A binder for the PEGA domain-containing protein from Brevundimonas faces a mixed chemical problem. The site combines a strand edge, whose backbone offers hydrogen bonds, with a helix and loops where nonpolar side chains lie among charged ones. Covering the former means also accommodating the latter.

Target sequence: MIVVYDQQGRIQYTVDDPYPPELEETYSALEAEQADFNYHDEPQADVIGCYVDMVGRVVTPRPEMDVAVTGATLSNLPAGATVAVDSVFVVEDAPLAVTLEAVDAGAYSVRVSKWPYLDFETTMELTP

Starting binder, an 87-residue miniprotein: QREWIFLFELYLKASERQLEQLREFLADFGFEIEEDDDGRVTIRIYIEDEGYFDARGVHNMMQFLLDFIRKLFGDDDFYLSFRYFEQ

All structures and effects described here came from computer predictions, not measurements. Each step mutated the best design so far and was compared with it.

Initially, the binder's fourth strand paired with the target's backbone at Thr14 and Asp16, while its second helix lay across target Tyr13 and the target's helix.

The first step put arginine in place of Met62, serine in place of Asp77 and isoleucine in place of Arg83, and predicted affinity decreased. No reliable pose emerged. Met62 had packed against target Tyr13 and Arg83 had formed a salt bridge with target Asp16, so either loss may have mattered.

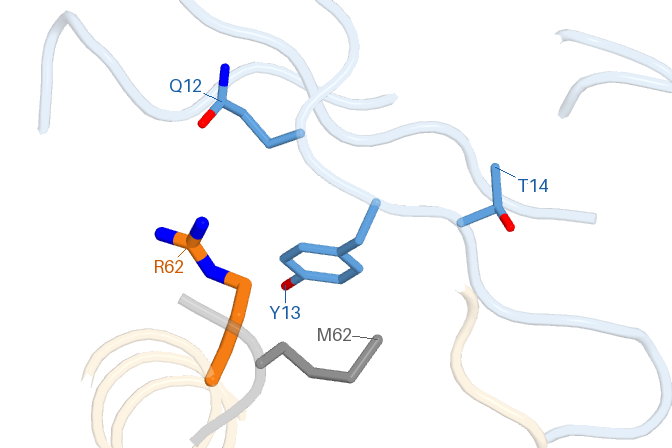
Arginine in place of Met62 near target Tyr13, with the old side chain gray, the new one orange and target residues blue. Here and below, any dashes link polar atoms that lie close in one sampled model; the discussion ignores those that don't recur across predictions.

Phenylalanine in place of Tyr11, lysine in place of Arg56 and alanine in place of Leu66 left predicted affinity about the same. The salt bridge from position 56 to target Glu33 disappeared, while Phe11 settled against target Ile48, perhaps compensating. The starting design stayed.

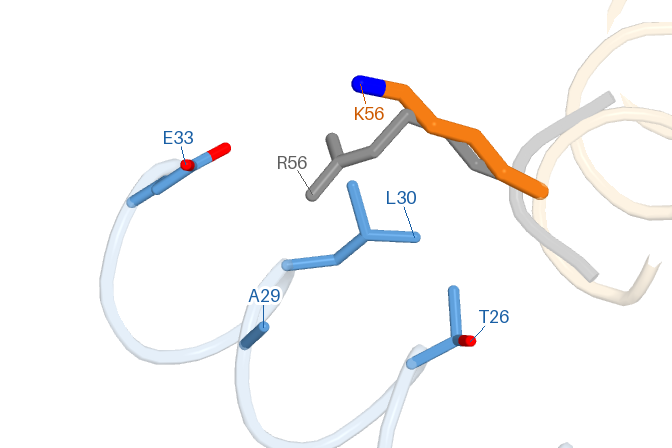
Lysine in place of Arg56, with target Thr26, Leu30 and Glu33.

With lysine in place of Glu9, alanine in place of Ser81 and phenylalanine in place of Tyr84, predicted binding hardly changed. Glu9's like-charge encounter with target Asp16 was gone, and Phe84 added target Val15 and Leu23 to its contacts. These apparent gains brought no net benefit, and none was kept.

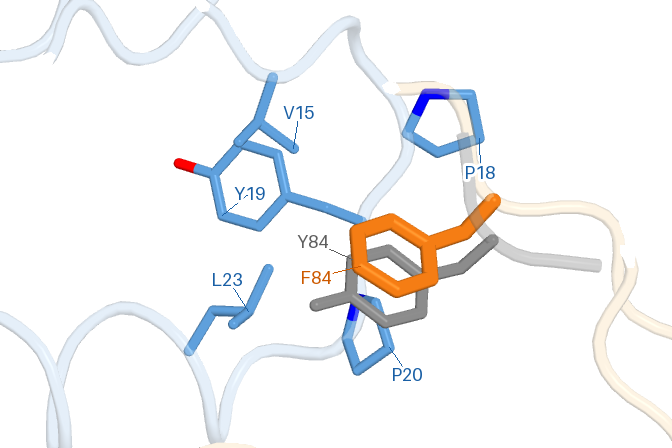
Phenylalanine in place of Tyr84, with target Val15, Tyr19, Pro20 and Leu23.

Lysine in place of Arg56, methionine in place of Leu66 and serine in place of Tyr79 were predicted to destabilize the complex, which could not be modelled dependably. Tyr79 had covered target Thr14, Val47 and Ile48, a span too broad for serine, though its share of the loss was unknown.

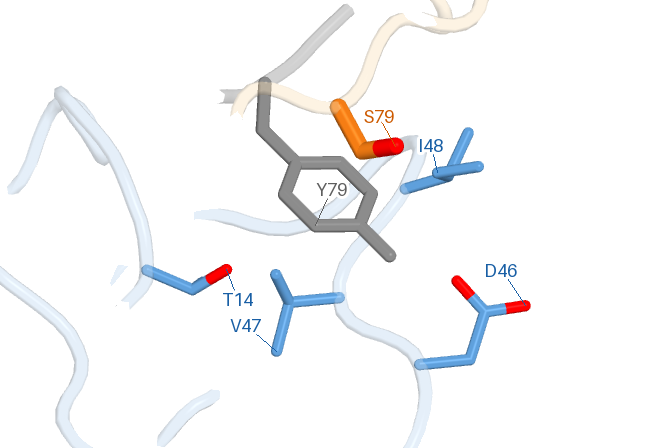
Serine in place of Tyr79, with target Thr14, Val47 and Ile48.

Arginine in place of Leu66 increased predicted affinity greatly, giving a new best design so far. Both side chains packed against target Gln12, but the pose shifted: binder Asp54 reached target Thr26, and binder Ala55 made a backbone hydrogen bond to it. Arginine may suit this polar neighborhood better, although the new contacts lay elsewhere.

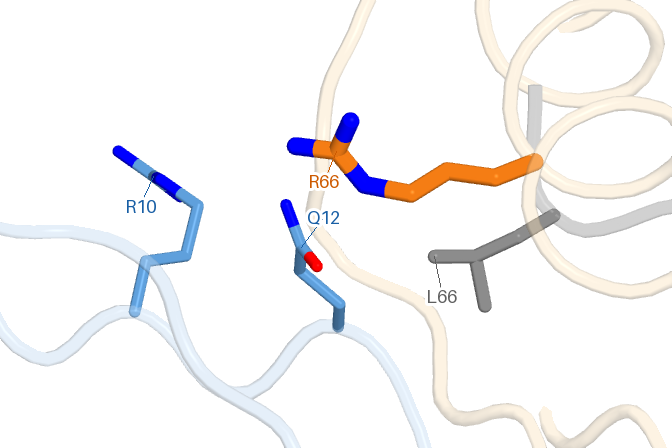
Arginine in place of Leu66, with target Arg10 and Gln12.

With isoleucine in place of Ala55, the binder was predicted to bind more weakly. The larger side chain gained target Glu22 and Leu23, but lost Leu30 and the hydrogen bond to Thr26. Its bulk probably displaced the binder, and alanine stayed.

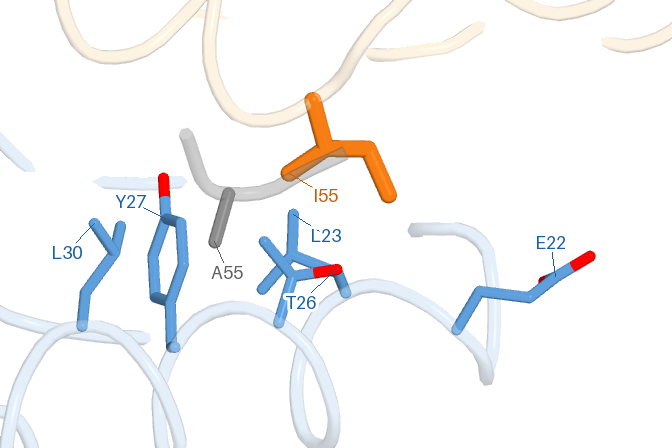
Isoleucine in place of Ala55, with target Glu22, Leu23, Thr26 and Tyr27.

Valine in place of His59, lysine in place of Phe82 and leucine in place of Tyr84 decreased predicted affinity sharply. His59's hydrogen bond to target Tyr13 vanished, as did position 82's backbone pairing with target Thr14 and Asp16. Leu84 found no lasting partner, so both helix and strand contacts suffered.

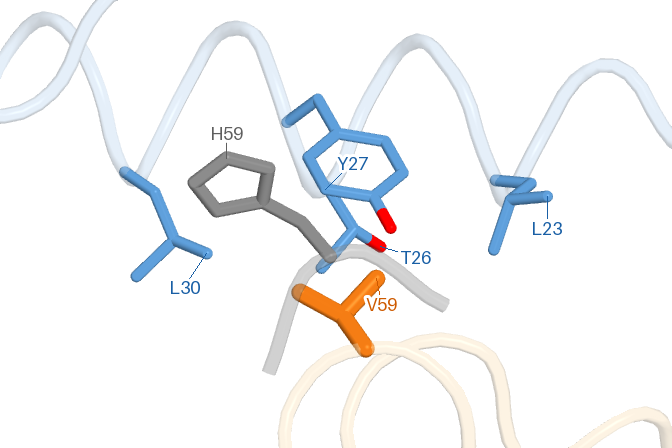
Valine in place of His59 near target Thr26, Tyr27 and Leu30, with the old binder overlaid on the new pose.

Leucine in place of Arg83 was predicted to destabilize the complex severely. Leucine still lay against target Asp16, but offered that acid no countercharge, a plausible penalty even though no salt bridge was present just beforehand. Binder Asp54 and Ala55 also lost interactions with target Thr26.

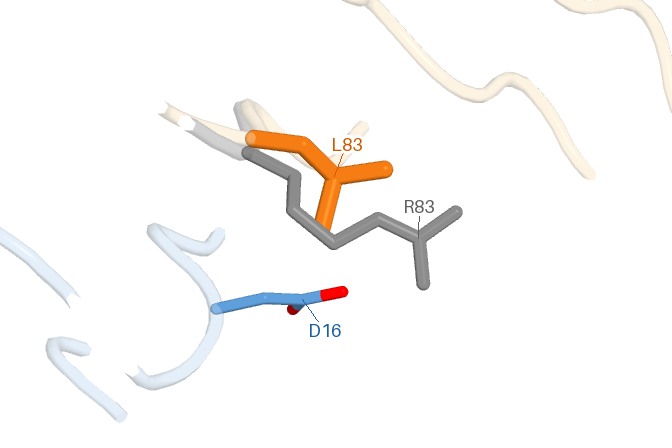
Leucine in place of Arg83, with target Asp16.

Tyrosine in place of Asp54, lysine in place of Met62 and tryptophan in place of Tyr79 gave far weaker predicted binding and no credible pose. Tryptophan lacks the hydroxyl that presumably linked Tyr79 to the backbone of target Gly49, and lysine would bring charge beside target Tyr13. The causes could not be separated.

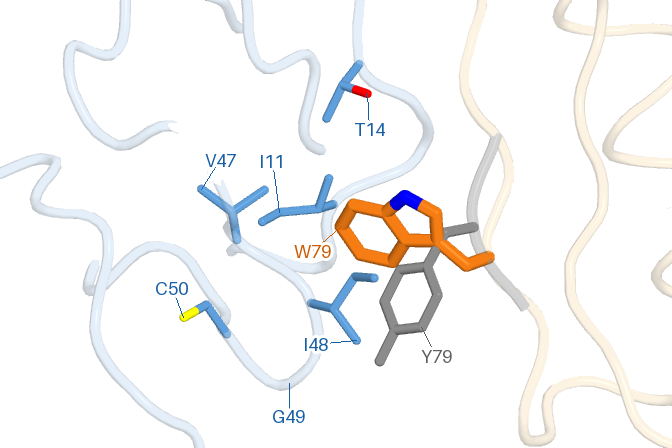
Tryptophan in place of Tyr79, with target Val47, Ile48 and Gly49.

Arginine in place of Phe53, valine in place of Ala55 and phenylalanine in place of Tyr79 lowered predicted affinity substantially. Arg53 found no steady partner, and the pose shifted. Hydrogen bonds from position 55 to target Thr26 and from position 79 to target Gly49 were both lost.

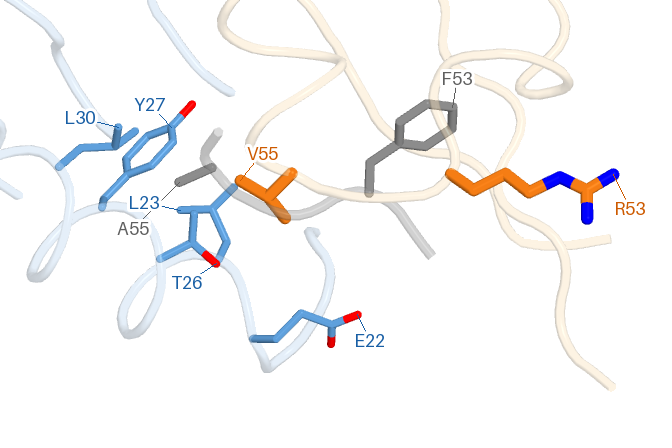
Valine in place of Ala55 and arginine in place of Phe53, with target Leu23, Thr26 and Tyr27.

Histidine in place of Glu24, alanine in place of Met62 and phenylalanine in place of Tyr84 were predicted to stabilize the complex, and all were carried forward. His24 made no regular target contact, and Ala62 still touched target Tyr13. Phe84 extended its packing from target Tyr19 to Pro20 and Leu23. That nonpolar fit may have helped, although an earlier combination containing it had been neutral.

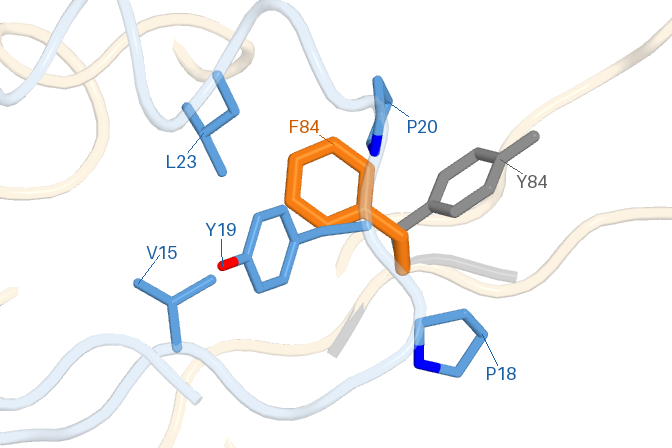
Phenylalanine in place of Tyr84, with target Tyr19, Pro20 and Leu23.

Serine in place of Asp54, arginine in place of His59, asparagine in place of Gln63 and phenylalanine in place of Leu80 decreased predicted affinity steeply. Arg59 hydrogen-bonded to target Gln34 instead of Tyr13, and the shorter Asn63 no longer reached target Gln12. Phe80 preserved the strand pairing, suggesting that the trouble lay around the binder's helix.

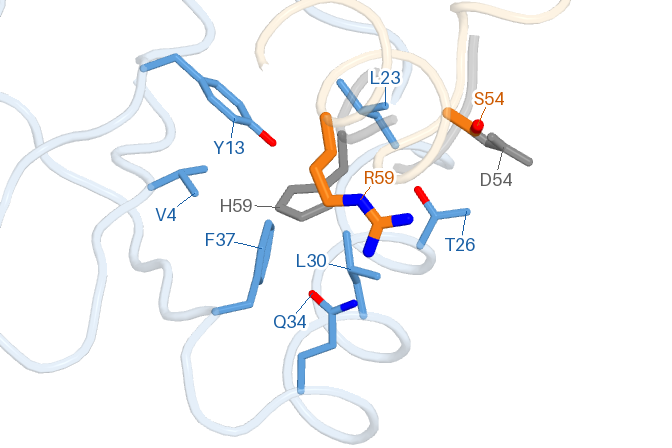
Arginine in place of His59 and serine in place of Asp54, with target Tyr13, Thr26 and Gln34.

With leucine in place of Phe84, the binder was predicted to bind much more weakly. Of target Tyr19, Pro20 and Leu23, only Pro20 remained in contact. Nonpolar character alone was apparently insufficient without the ring's breadth.

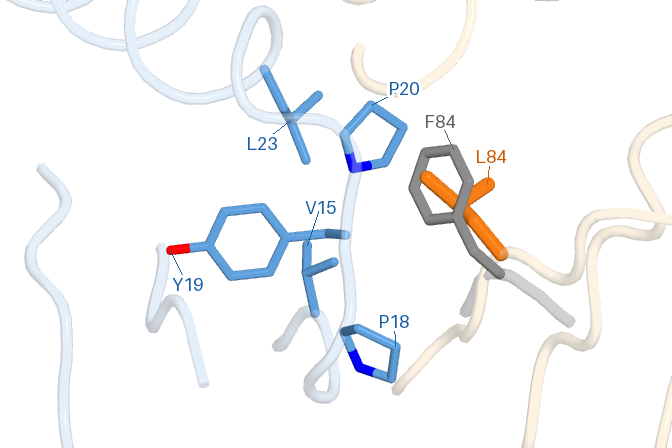
Leucine in place of Phe84, with target Tyr19, Pro20 and Leu23.

Tryptophan in place of Tyr11, glycine in place of Ala62, serine in place of Leu80 and histidine in place of Phe84 were predicted to destabilize the complex strongly. With no trustworthy pose, explanations were tentative. Glycine and serine removed carbon that had rested on target Tyr13, and histidine brought polarity to a nonpolar patch.

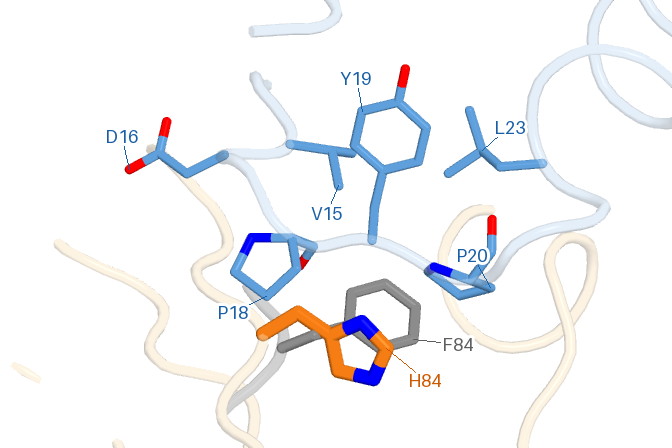
Histidine in place of Phe84, with target Tyr19, Pro20 and Leu23.

Leucine in place of Tyr11, aspartate in place of Tyr79 and alanine in place of Ser81 left predicted affinity essentially unchanged and were not kept. Leu11 and Asp79 both touched target Ile48, but position 79 lost target Val47 and Gly49. Its ring was evidently dispensable in this combination.

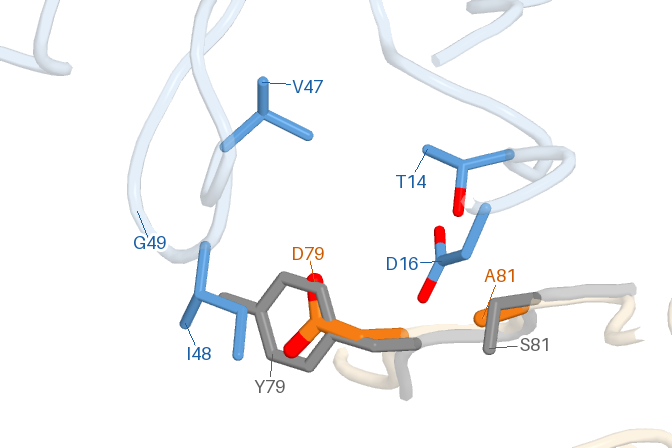
Aspartate in place of Tyr79 and alanine in place of Ser81, with target Thr14, Asp16 and Ile48.

Asparagine in place of Asp54, phenylalanine in place of His59 and leucine in place of Phe84 brought a large decrease in predicted affinity, leaving the pose uncertain. Phenylalanine cannot supply histidine's hydrogen bond to target Tyr13, but Leu84 had already been costly alone and might explain the result.

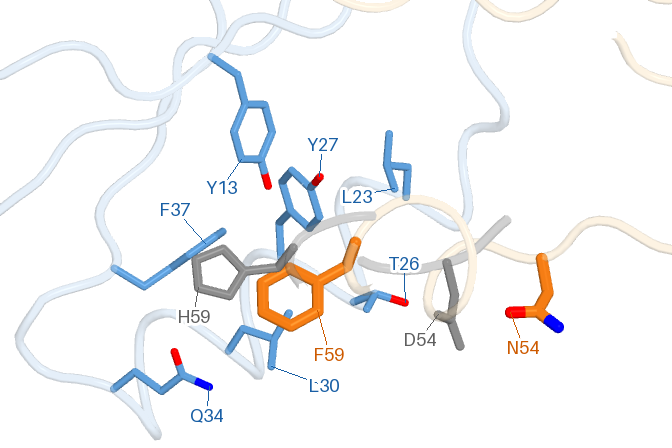
Phenylalanine in place of His59 and asparagine in place of Asp54, with target Tyr13, Thr26 and Phe37.

With isoleucine in place of Ala55, methionine in place of Gln63, valine in place of Phe82 and lysine in place of Glu86, the binder was predicted to bind more tightly, becoming the best design so far. Ile55 contacted target Pro20, Leu23, Thr26 and Tyr27. Met63 and Val82 both packed against target Tyr13, with strand pairing intact, while Lys86 had no steady partner. Since Ile55 alone had lowered predicted affinity earlier, its effect probably depended on the surrounding residues.

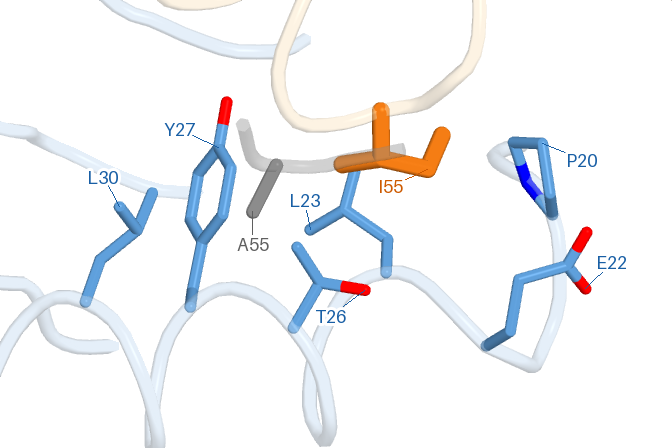
Isoleucine in place of Ala55, with target Pro20, Leu23, Thr26 and Tyr27.

Tyrosine in place of Trp4 decreased predicted affinity. Tryptophan had spanned target Pro18, Tyr19 and Pro20, whereas tyrosine reached only Pro20. The larger ring system seemed to cover this loop better, and it stayed.

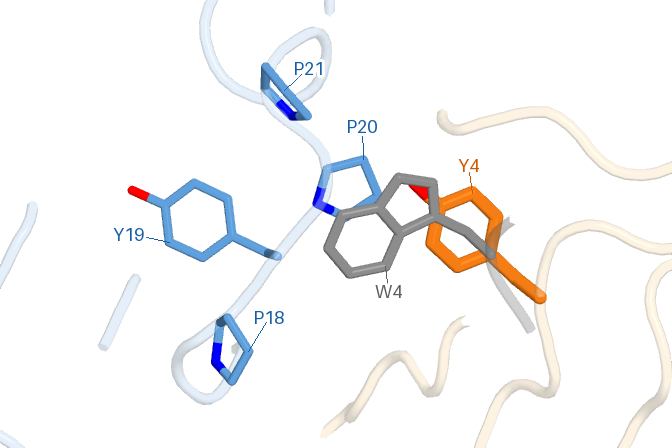
Tyrosine in place of Trp4, with target Pro18, Tyr19 and Pro20.

The best design overall carried His24, Ile55, Ala62, Met63, Arg66, Val82, Phe84 and Lys86. It had a confidently modelled interface and was predicted to bind far more tightly than the start.

Final sequence: QREWIFLFELYLKASERQLEQLRHFLADFGFEIEEDDDGRVTIRIYIEDEGYFDIRGVHNMAMFLRDFIRKLFGDDDFYLSVRFFKQ

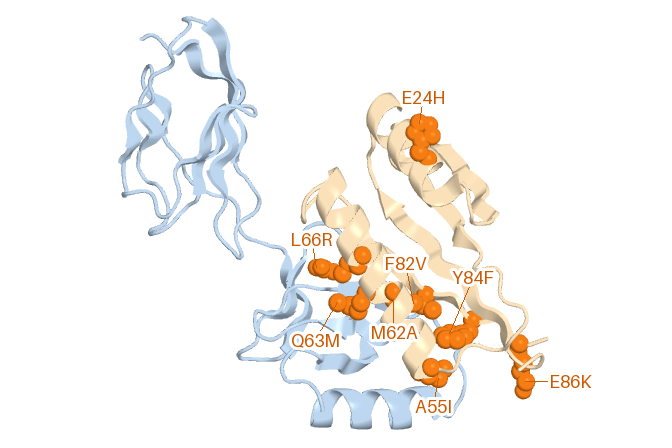
The final complex, with the target pale blue, the binder pale orange and side chains differing from the start as orange spheres.

For this target, the predictions favor backbone pairing from binder positions 80 and 82 to target Thr14 and Asp16, with Arg83 supplying a countercharge to the latter. They favor broad aromatic rings, Trp4 and Phe84, over the target's Pro18 to Pro20 loop, and arginine at 66 beside target Gln12. Target Tyr13 appears best served by a hydrogen bond from binder His59 and nonpolar neighbors at 62, 63, 80 and 82, though that evidence came from combined mutations. Bulk at position 55 was favored only alongside other changes. The clearest things to avoid are leucine at 83 or 84 and a smaller ring at 4, with weaker evidence against replacing His59 or placing positive charge at 62.